Side-chain preferences of an antibody Fv against an ArnR1-like protein

A loop phenylalanine, approached by both antibody chains, lay at the centre of the site studied on the ArnR1-like winged helix-turn-helix domain-containing protein. Variants of an antibody Fv were ranked against this site, each made from and compared with the best design so far, termed the baseline. All structures and outcomes were computed, and none was measured experimentally.

Target sequence: MVLLIHYYVMPGRVVRHLRETRFLKRRSRLDIYLDVLSSIHRLSGFTGWAKFTRVMYMANLNPATLKERLKELSYLDMIVWNEHGLRLTGKGYSFLKELSGLLEKYGISAVPR

Starting Fv: VH: QVQLQESGPGLVKPSETLSLTCTVSGFTDDYFISHWVRQAPGKGLEWLGVINHELNTGYNTPFTSRLTISVDTSKNQFSLKLSSVTAADTAVYYCARRDLDDRVHWGQGTLVTVSS VL: EIVLTQSPDFQSVTPKEKVTITCRASQSDDSFLHWYQQKPDQSPKLLIKHVTELASGIPSRFSGSGSGTDFTLTINSLEAEDAATYYCQQSNDDSSTFGQGTKLEIK

This is the structural model for those sequences.
């Protein structure tokens, strides 16, 4: 949730709250975007298109939730979603690489289950 | 702007291993789906196999025991090794690469002759 | 294993006429079907991807259609430069295959 990130940039209290939120072991909206984009990246590796059901299982989402995230990512021009399946745009690929790299650089991982 | 070039020996003796390299130049990203395809003289296209950016491979069934496809990302190269060749393996060998933008690039092809 | 059978194997055609090449798959699945053009001593060139989608830089006289097991490449007004061999190709998650090819010559 983008609002949680902006809320958490306030001095002092924001830093402590971010640590406590990560202990809940639930995925944020941003974590889910990374999982979906990463799944599409991996699963598109033979035909150039990933199948919805395989992305659903790899990203650990039910169909309704995945569909809503894909609509959001499509609106942001991060994916192409059509009758062929799913693939990343150049913007989606850049976002995946840059954000994943940033999280690794600062030792910030997705919330573990 | 992306260019592919096959390289390797043009003549290989029967029972030996055919070894080819495809060098990729121009702008590329970490995403790739890289294929080897061959064409015997006067014949049609024959798909040999694929390797992708996750290092997963797929091979055409008749070649599974003789064919290895590999990649060297530090050199922007991918390679084919075909063991135990016979005259039936004489062909033009092409490399091809599909990129993130759903474009496919082909090399010029290189003729490999299997002969004593 | 999917076998692609093209028809005809060979066709001699008058310029400006409409040309139709068919490709039949041995079974219907969720694979992708593409069309390639190959001129003598040249690499294959992608014409149509995903049954109907014209590849970048390909003239609009080329079109593709079909579904299930039956697919068609159409050249609506043949040009002399279209003399070539045409291949259909299918691809799925771990394999690919080509049709046997259709050679077009200009009368």
């Amino acid at each position: 949730m983008v609002l949680l990130i902006h809320y958490y940039v306030m001095p002092g209290r924001v830093v402590r709250h971010l640590r406590e939120t990560r202990f809940l072991k639930r995925r944020s909206r941003l974590d889910i975007y990374l999982d979906v984009l990463s799944s599409i990246h991996r699963l598109s590796g033979f035909t150039g298109w990933a199948k919805f059901t395989r992305v659903m299982y790899m990203a650990n989402l039910n169909p309704a939730t995945l569909k809503e995230r894909l609509k959001e990512l499509s609106y942001l021009d991060m994916i192409v979603w059509n009758e062929h399946g799913l693939r990343l745009t150049g913007k989606g690929y850049s976002f995946l690489k840059e954000l994943s790299g940033l999280l690794e650089k600062y030792g910030i991982s997705a919330v573990p289950r | 702007q992306v260019q592919l070039q096959e390289s390797g020996p043009g003549l290989v003796k029967p029972s030996e291993t055919l070894s080819l390299t495809c060098t990729v130049s121009g702008f590329t990203d970490d995403y790739f789906i890289s294929h080897w395809v061959r064409q015997a003289p006067g014949k049609g296209l024959e798909w040999l196999g694929v390797i992708n950016h996750e290092l997963n491979t797929g091979y055409n069934t008749p070649f599974t025991s003789r064919l290895t496809i590999s990649v060297d990302t530090s050199k922007n190269q991918f390679s084919l090794k075909l063991s135990s060749v016979t005259a039936a393996d004489t062909a033009v060998y092409y490399c091809a690469r599909r990129d993130l933008d759903d474009r496919v690039h082909w090399g010029q092809g290189t003729l490999v002759t299997v002969s004593s | 294993e999917i076998v692609l059978t093209q028809s005809p194997d060979f066709q001699s055609v008058t310029p400006k006429e409409k040309v139709t090449i068919t490709c039949r798959a041995s079974q219907s699945d969720d694979s992708f079907l593409h069309w390639y053009q190959q001129k003598p001593d040249q690499s294959p060139k992608l014409l149509i991807k995903h049954v109907t989608e014209l590849a970048s830089g390909i003239p609009s006289r080329f079109s593709g259609s079909g579904s299930g097991t039956d697919f068609t490449l159409t050249i609506n007004s043949l040009e002399a430069e279209d003399a070539a061999t045409y291949y259909c190709q299918q691809s799925n998650d771990d394999s690919s295959t080509f049709g046997q090819g259709t050679k077009l010559e200009i009368k």

Numbering is sequential along each chain, and antibody residues are marked heavy-chain or light-chain. At the start, heavy-chain I33, heavy-chain N56 and light-chain D94 surrounded target F46. Heavy-chain D30 hydrogen-bonded to target Y93 and formed a salt bridge with target K97, while the backbone of heavy-chain L100 bonded to target R87.

The first candidate combined heavy-chain E54D with light-chain F32Y. The glutamate, in CDR-H2, had rested against target R42, and the phenylalanine, in CDR-L1, against target T47, W49 and H84. Versus the baseline, the pair was predicted to bind far worse. No reliable pose emerged, so the effects of the shorter acid and the added hydroxyl could not be distinguished.

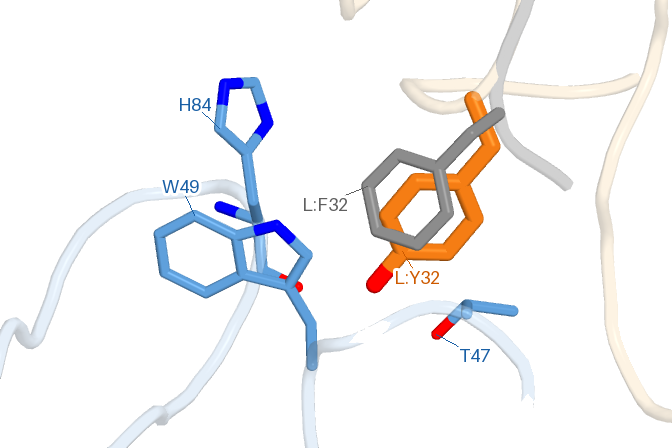
Light-chain F32Y is overlaid on the baseline pose, with the old side chain gray, the new one orange and target T47, W49 and H84 blue. Each close-up shows one of several predicted models, with close polar atoms joined by dashes; some don't hold up in repeat predictions, and the text doesn't count them.

Heavy-chain D29F and N52D came next. The CDR-H1 aspartate had touched target Y93, and the CDR-H2 asparagine had hydrogen-bonded to the backbone of target G45. Scored against the baseline, this candidate's predicted binding was far worse. Its placement was uncertain. Aspartate lacks the amide donor of asparagine, which may have mattered, although the bulky phenylalanine could also have contributed.

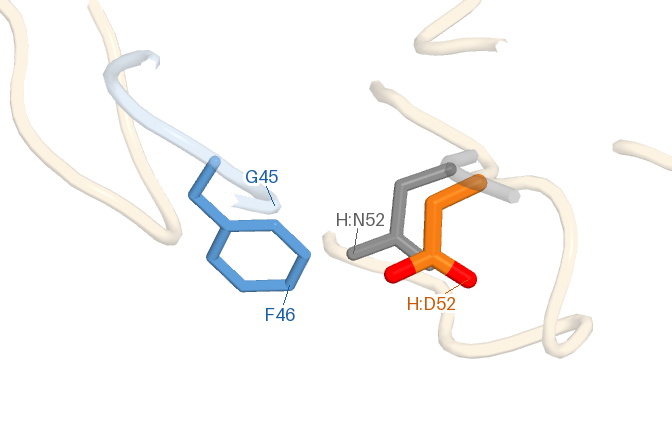
Heavy-chain N52D is overlaid on the baseline pose beside target G45 and F46.

Heavy-chain H53D and E54D altered CDR-H2, where the histidine had bonded to the backbone of target H41 and the glutamate had met target R42. Relative to the baseline, the computed affinity was lowered. The contacts could not be assigned with confidence, but short, adjacent acids may have reached this target helix poorly.

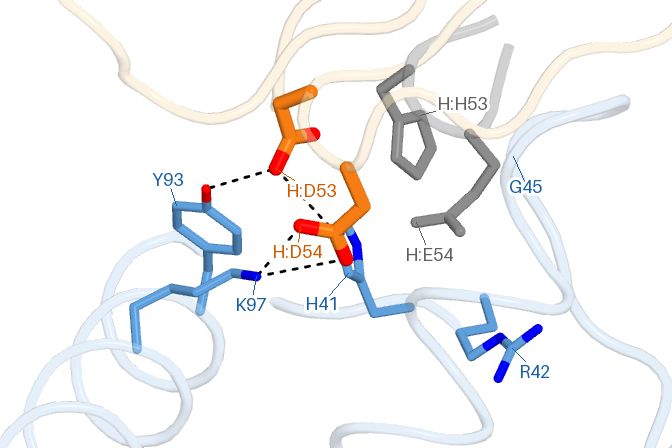
Heavy-chain H53D and E54D are shown with target H41, R42 and G45.

Light-chain D93R and D94K reversed two charges in CDR-L3. The former aspartate had grazed target F46, T47, K51 and R54, and the latter had leaned on target F46. This candidate was expected to bind far worse than the baseline. It gave no dependable structure, though repulsion from target K51 and R54 was a plausible cause.

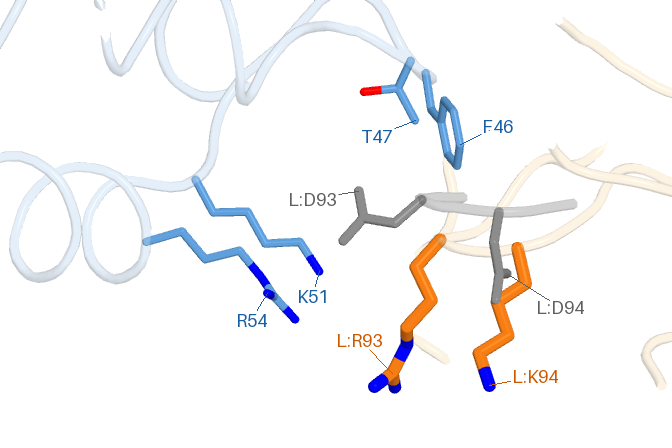
Light-chain D93R and D94K are overlaid on the baseline pose near target F46, T47, K51 and R54.

Heavy-chain H53Y enlarged the ring that had bonded to the backbone of target H41. Its modelled binding was judged better, and it became the baseline. Tyrosine kept the bond and also lay against target H41. That added contact may have outweighed losses nearby, where heavy-chain Y31 gave up its hydrogen bonding to target S44 and heavy-chain I33 drew away from target G45.

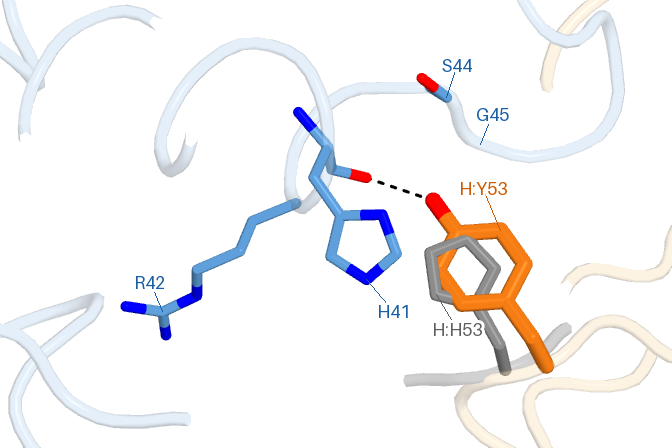
Heavy-chain H53Y is shown with target H41, R42, S44 and G45.

Light-chain H50E replaced a CDR-L2 histidine that had contacted target W49 and H84 and hydrogen-bonded to the tryptophan. Predicted affinity fell far below that of the baseline. The complex could not be modelled reliably, but a flexible, charged side chain was probably a poor substitute for a flat ring beside these aromatic residues.

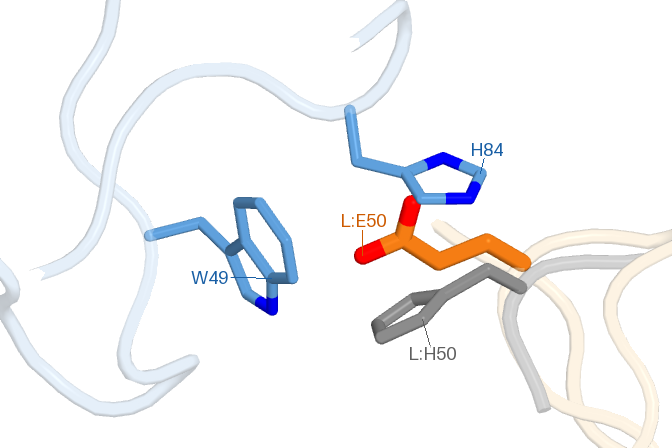
Light-chain H50E is overlaid on the baseline pose beside target W49 and H84.

Heavy-chain R98K was paired with light-chain S91I. The CDR-H3 arginine had bonded to the backbone of target T47, a residue the CDR-L3 serine had only brushed. Versus the baseline, the pair was predicted to bind better, and both replacements were carried forward. Lysine preserved the backbone bond, and isoleucine lightly touched target F46 and T47. A slimmer cation or extra nonpolar surface might have suited this loop, but neither replacement was tested alone.

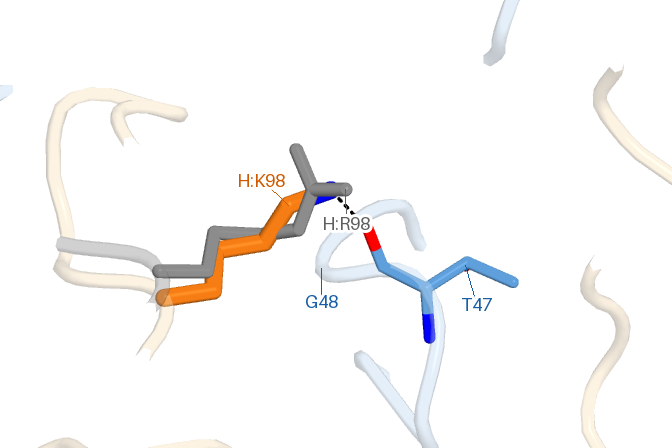
Heavy-chain R98K is shown with target T47 and G48.

Light-chain E53L exchanged a CDR-L2 glutamate that had hydrogen-bonded to target H84. When it was scored against the baseline, its computed binding was far worse. Leucine made only glancing contact with the histidine and could not accept a side-chain hydrogen bond, which suggested that this position needed a polar partner for target H84.

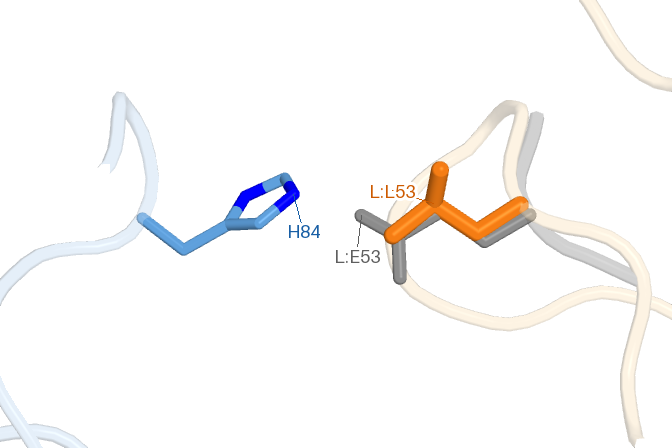
Light-chain E53L is shown with target H84.

Heavy-chain N52S shortened the asparagine that had bonded to the backbone of target G45 and, in this baseline, lain against target F46. The expected affinity was greatly lowered. No trustworthy pose was obtained, but serine may have been too short to serve both roles. Together with the earlier aspartate candidate, this was consistent with a need for both the reach and the chemistry of the amide.

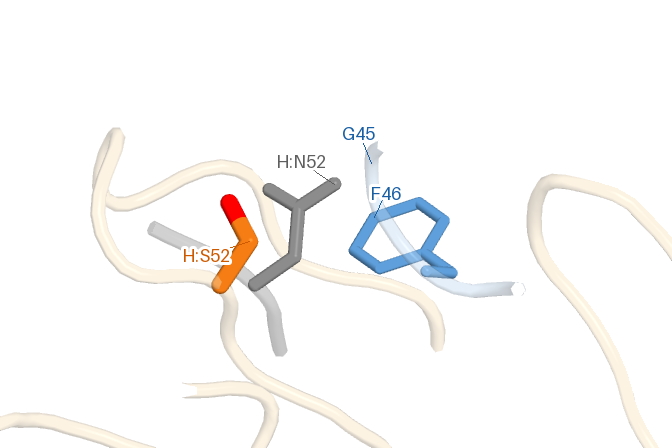
Heavy-chain N52S is shown with target G45 and F46.

Heavy-chain E54I put a branched hydrocarbon in place of a glutamate that by then only skimmed target R42. It was predicted to bind about as well as the baseline, which was retained. Isoleucine touched the arginine just as lightly, implying that the charge contributed little in this background.

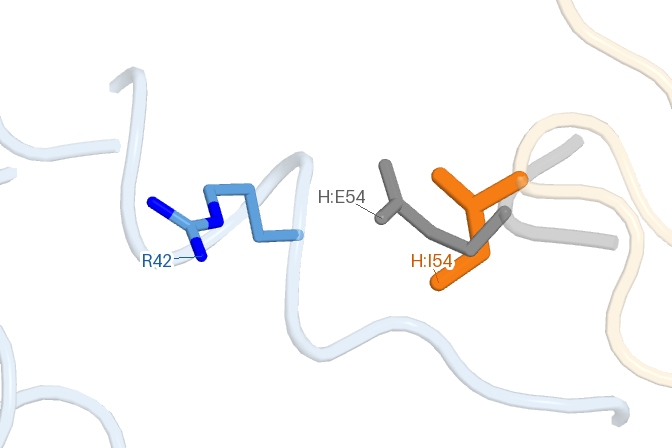
Heavy-chain E54I is shown with target R42.

Heavy-chain N56S accompanied light-chain F32E. The CDR-H2 asparagine had adjoined target F46, and the phenylalanine had covered target T47, W49 and H84. Modelled binding was judged far worse than the baseline's. Serine still met target F46, whereas glutamate kept only target T47. Light-chain H50 gained a hydrogen bond to target W49, and light-chain D93 lost its bond to the backbone of target F46. The missing aromatic contacts seemed the likeliest cause, although the replacements were not separated.

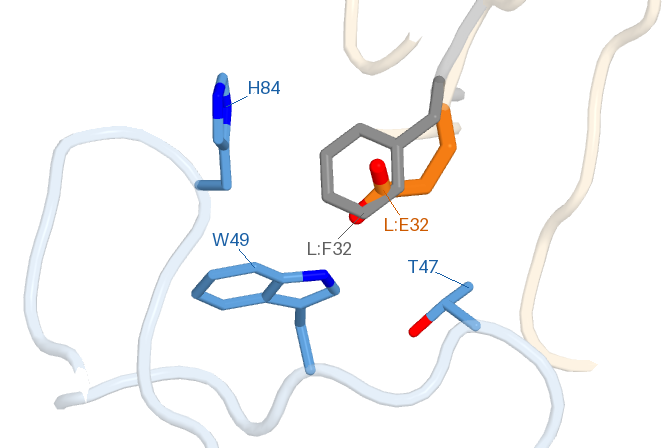
Light-chain F32E is shown with target T47, W49 and H84.

Heavy-chain Y31K and light-chain D30G changed the first CDR of each chain. The tyrosine had sat against target H41 and Y93, and the aspartate had made marginal contact with target K51. Relative to the baseline, predicted affinity dropped sharply. Without a credible pose, the lost ring, a new cation near target K97 and the removal of an acid near target K51 all remained possible explanations.

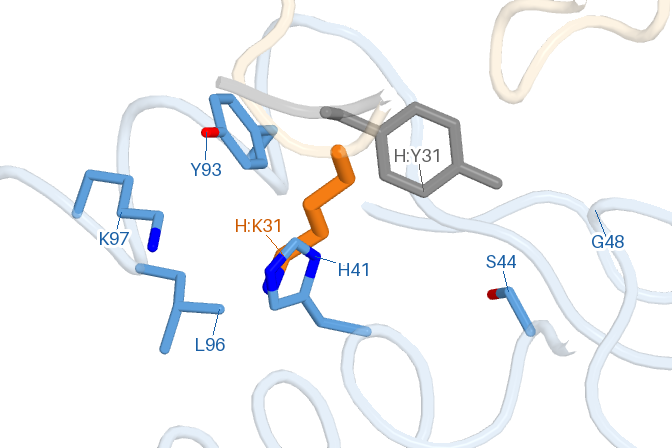
Heavy-chain Y31K is overlaid on the baseline pose near target H41, S44, Y93 and K97.

Heavy-chain I33T and Y53S introduced small hydroxyl-bearing side chains. The CDR-H1 isoleucine had pressed against target F46, while the tyrosine had contacted target H41 and bonded to the backbones of target H41 and S44. The candidate was computed to bind far worse than the baseline. Its geometry was unresolved, but reduced contact surface at either position could have accounted for the decline.

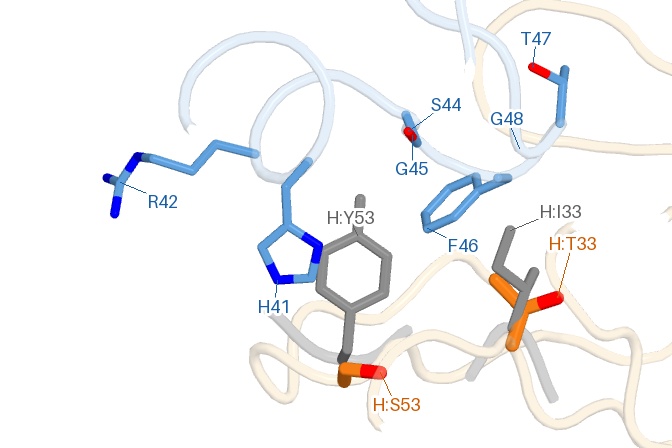
Heavy-chain I33T and Y53S are overlaid on the baseline pose near target H41, S44, G45 and F46.

Heavy-chain H35M was combined with light-chain D93Y. The CDR-H1 histidine had scarcely reached target F46, and the aspartate had hydrogen-bonded to that residue's backbone. Against the baseline, predicted binding was judged far worse. No convincing arrangement was found. Tyrosine may have disrupted the backbone bond or crowded the loop, though an effect of the methionine could not be excluded.

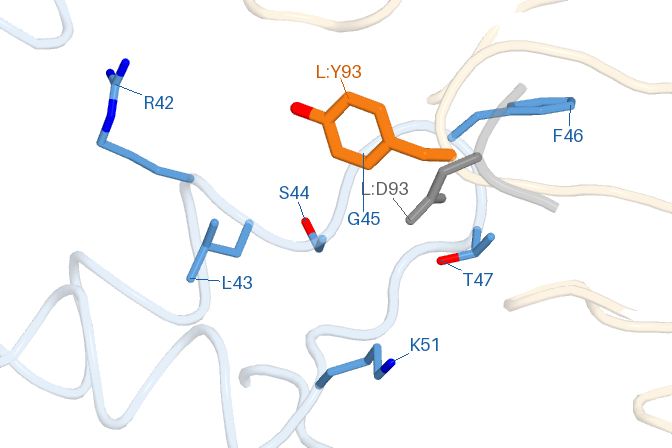
Light-chain D93Y is shown with target G45, F46, T47 and K51.

Heavy-chain Y31F removed the hydroxyl from the ring that had contacted target H41 and Y93. The expected affinity was neither appreciably raised nor lowered, and the baseline stood. Phenylalanine settled against target S44, as did heavy-chain Y53, and light-chain D93 gained a bond to the backbone of target T47. The hydroxyl therefore appeared dispensable when the ring remained.

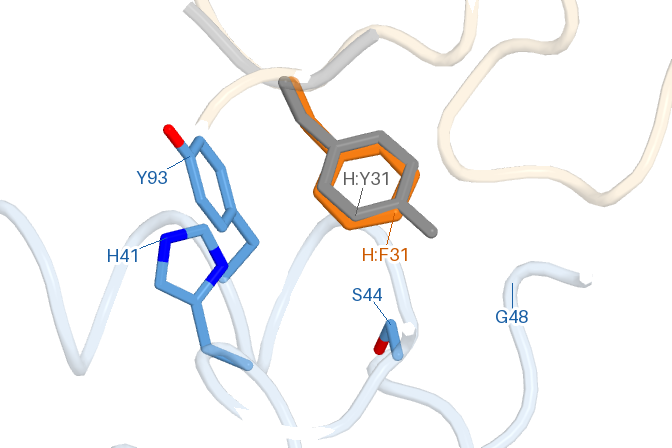
Heavy-chain Y31F is shown with target H41, S44, G48 and Y93.

Heavy-chain Y53H restored histidine where tyrosine had rested on target H41 and bonded to the backbones of target H41 and S44. It was predicted to bind better than the baseline and was kept. Histidine retained the contact and backbone bond with target H41, but not the bond to target S44. Heavy-chain D30 gained a hydrogen bond to target H41, heavy-chain E54 closed on target R42, and light-chain D93 met target G45. Since the opposite replacement had been favored earlier, the preference may have depended on the intervening heavy-chain K98 and light-chain I91, although the contacts did not show how.

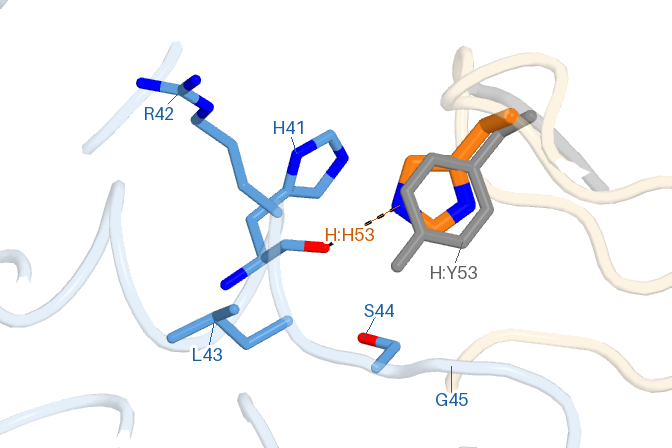
Heavy-chain Y53H is shown with target H41, R42, S44 and G45.

This candidate was the best overall, with the sequence: VH: QVQLQESGPGLVKPSETLSLTCTVSGFTDDYFISHWVRQAPGKGLEWLGVINHELNTGYNTPFTSRLTISVDTSKNQFSLKLSSVTAADTAVYYCARKDLDDRVHWGQGTLVTVSS VL: EIVLTQSPDFQSVTPKEKVTITCRASQSDDSFLHWYQQKPDQSPKLLIKHVTELASGIPSRFSGSGSGTDFTLTINSLEAEDAATYYCQQINDDSSTFGQGTKLEIK

It differed from the start only by heavy-chain R98K and light-chain S91I, yet was predicted to bind far better. In its confidently modelled interface, heavy-chain V50 also touched target F46, heavy-chain E54 formed a salt bridge with target R42, and heavy-chain D102 bonded to target W49 and lay against target R87.

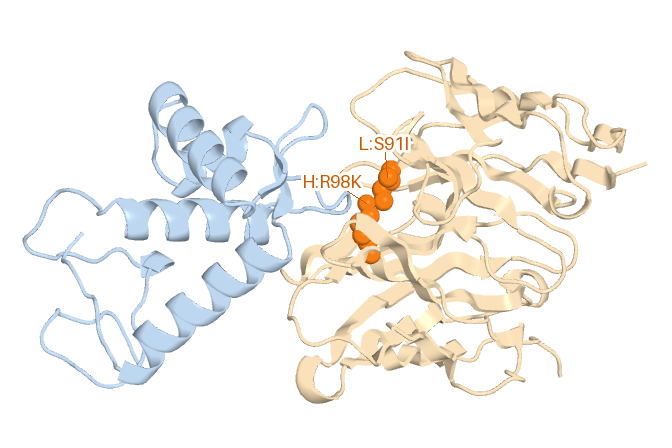
The final complex is shown with the target pale blue, the binder pale orange and the side chains that differ from the start as orange spheres.

Taken together, the predictions favored a binder that enclosed target F46 and hydrogen-bonded to the backbone of its loop. Heavy-chain I33, V50, N52 and N56 supplied the enclosure, and heavy-chain N52, heavy-chain K98 and light-chain D93 supplied the bonds, with the lysine favored jointly with light-chain I91. Target W49 and H84 were best matched by the rings of light-chain F32 and H50 and the carboxylate of light-chain E53. Along the helices, the models favored histidine or tyrosine at heavy-chain 53, depending on context, and an aromatic ring at heavy-chain 31, while heavy-chain 54 tolerated isoleucine. Heavy-chain D30 and L100 engaged target Y93 but were never varied.

The predictions most directly disfavored serine at heavy-chain 52, glutamate at light-chain 50 and leucine at light-chain 53. Paired replacements also argued, less conclusively, against positive charge at light-chain 93 and 94 and against trading interface rings for small or charged side chains.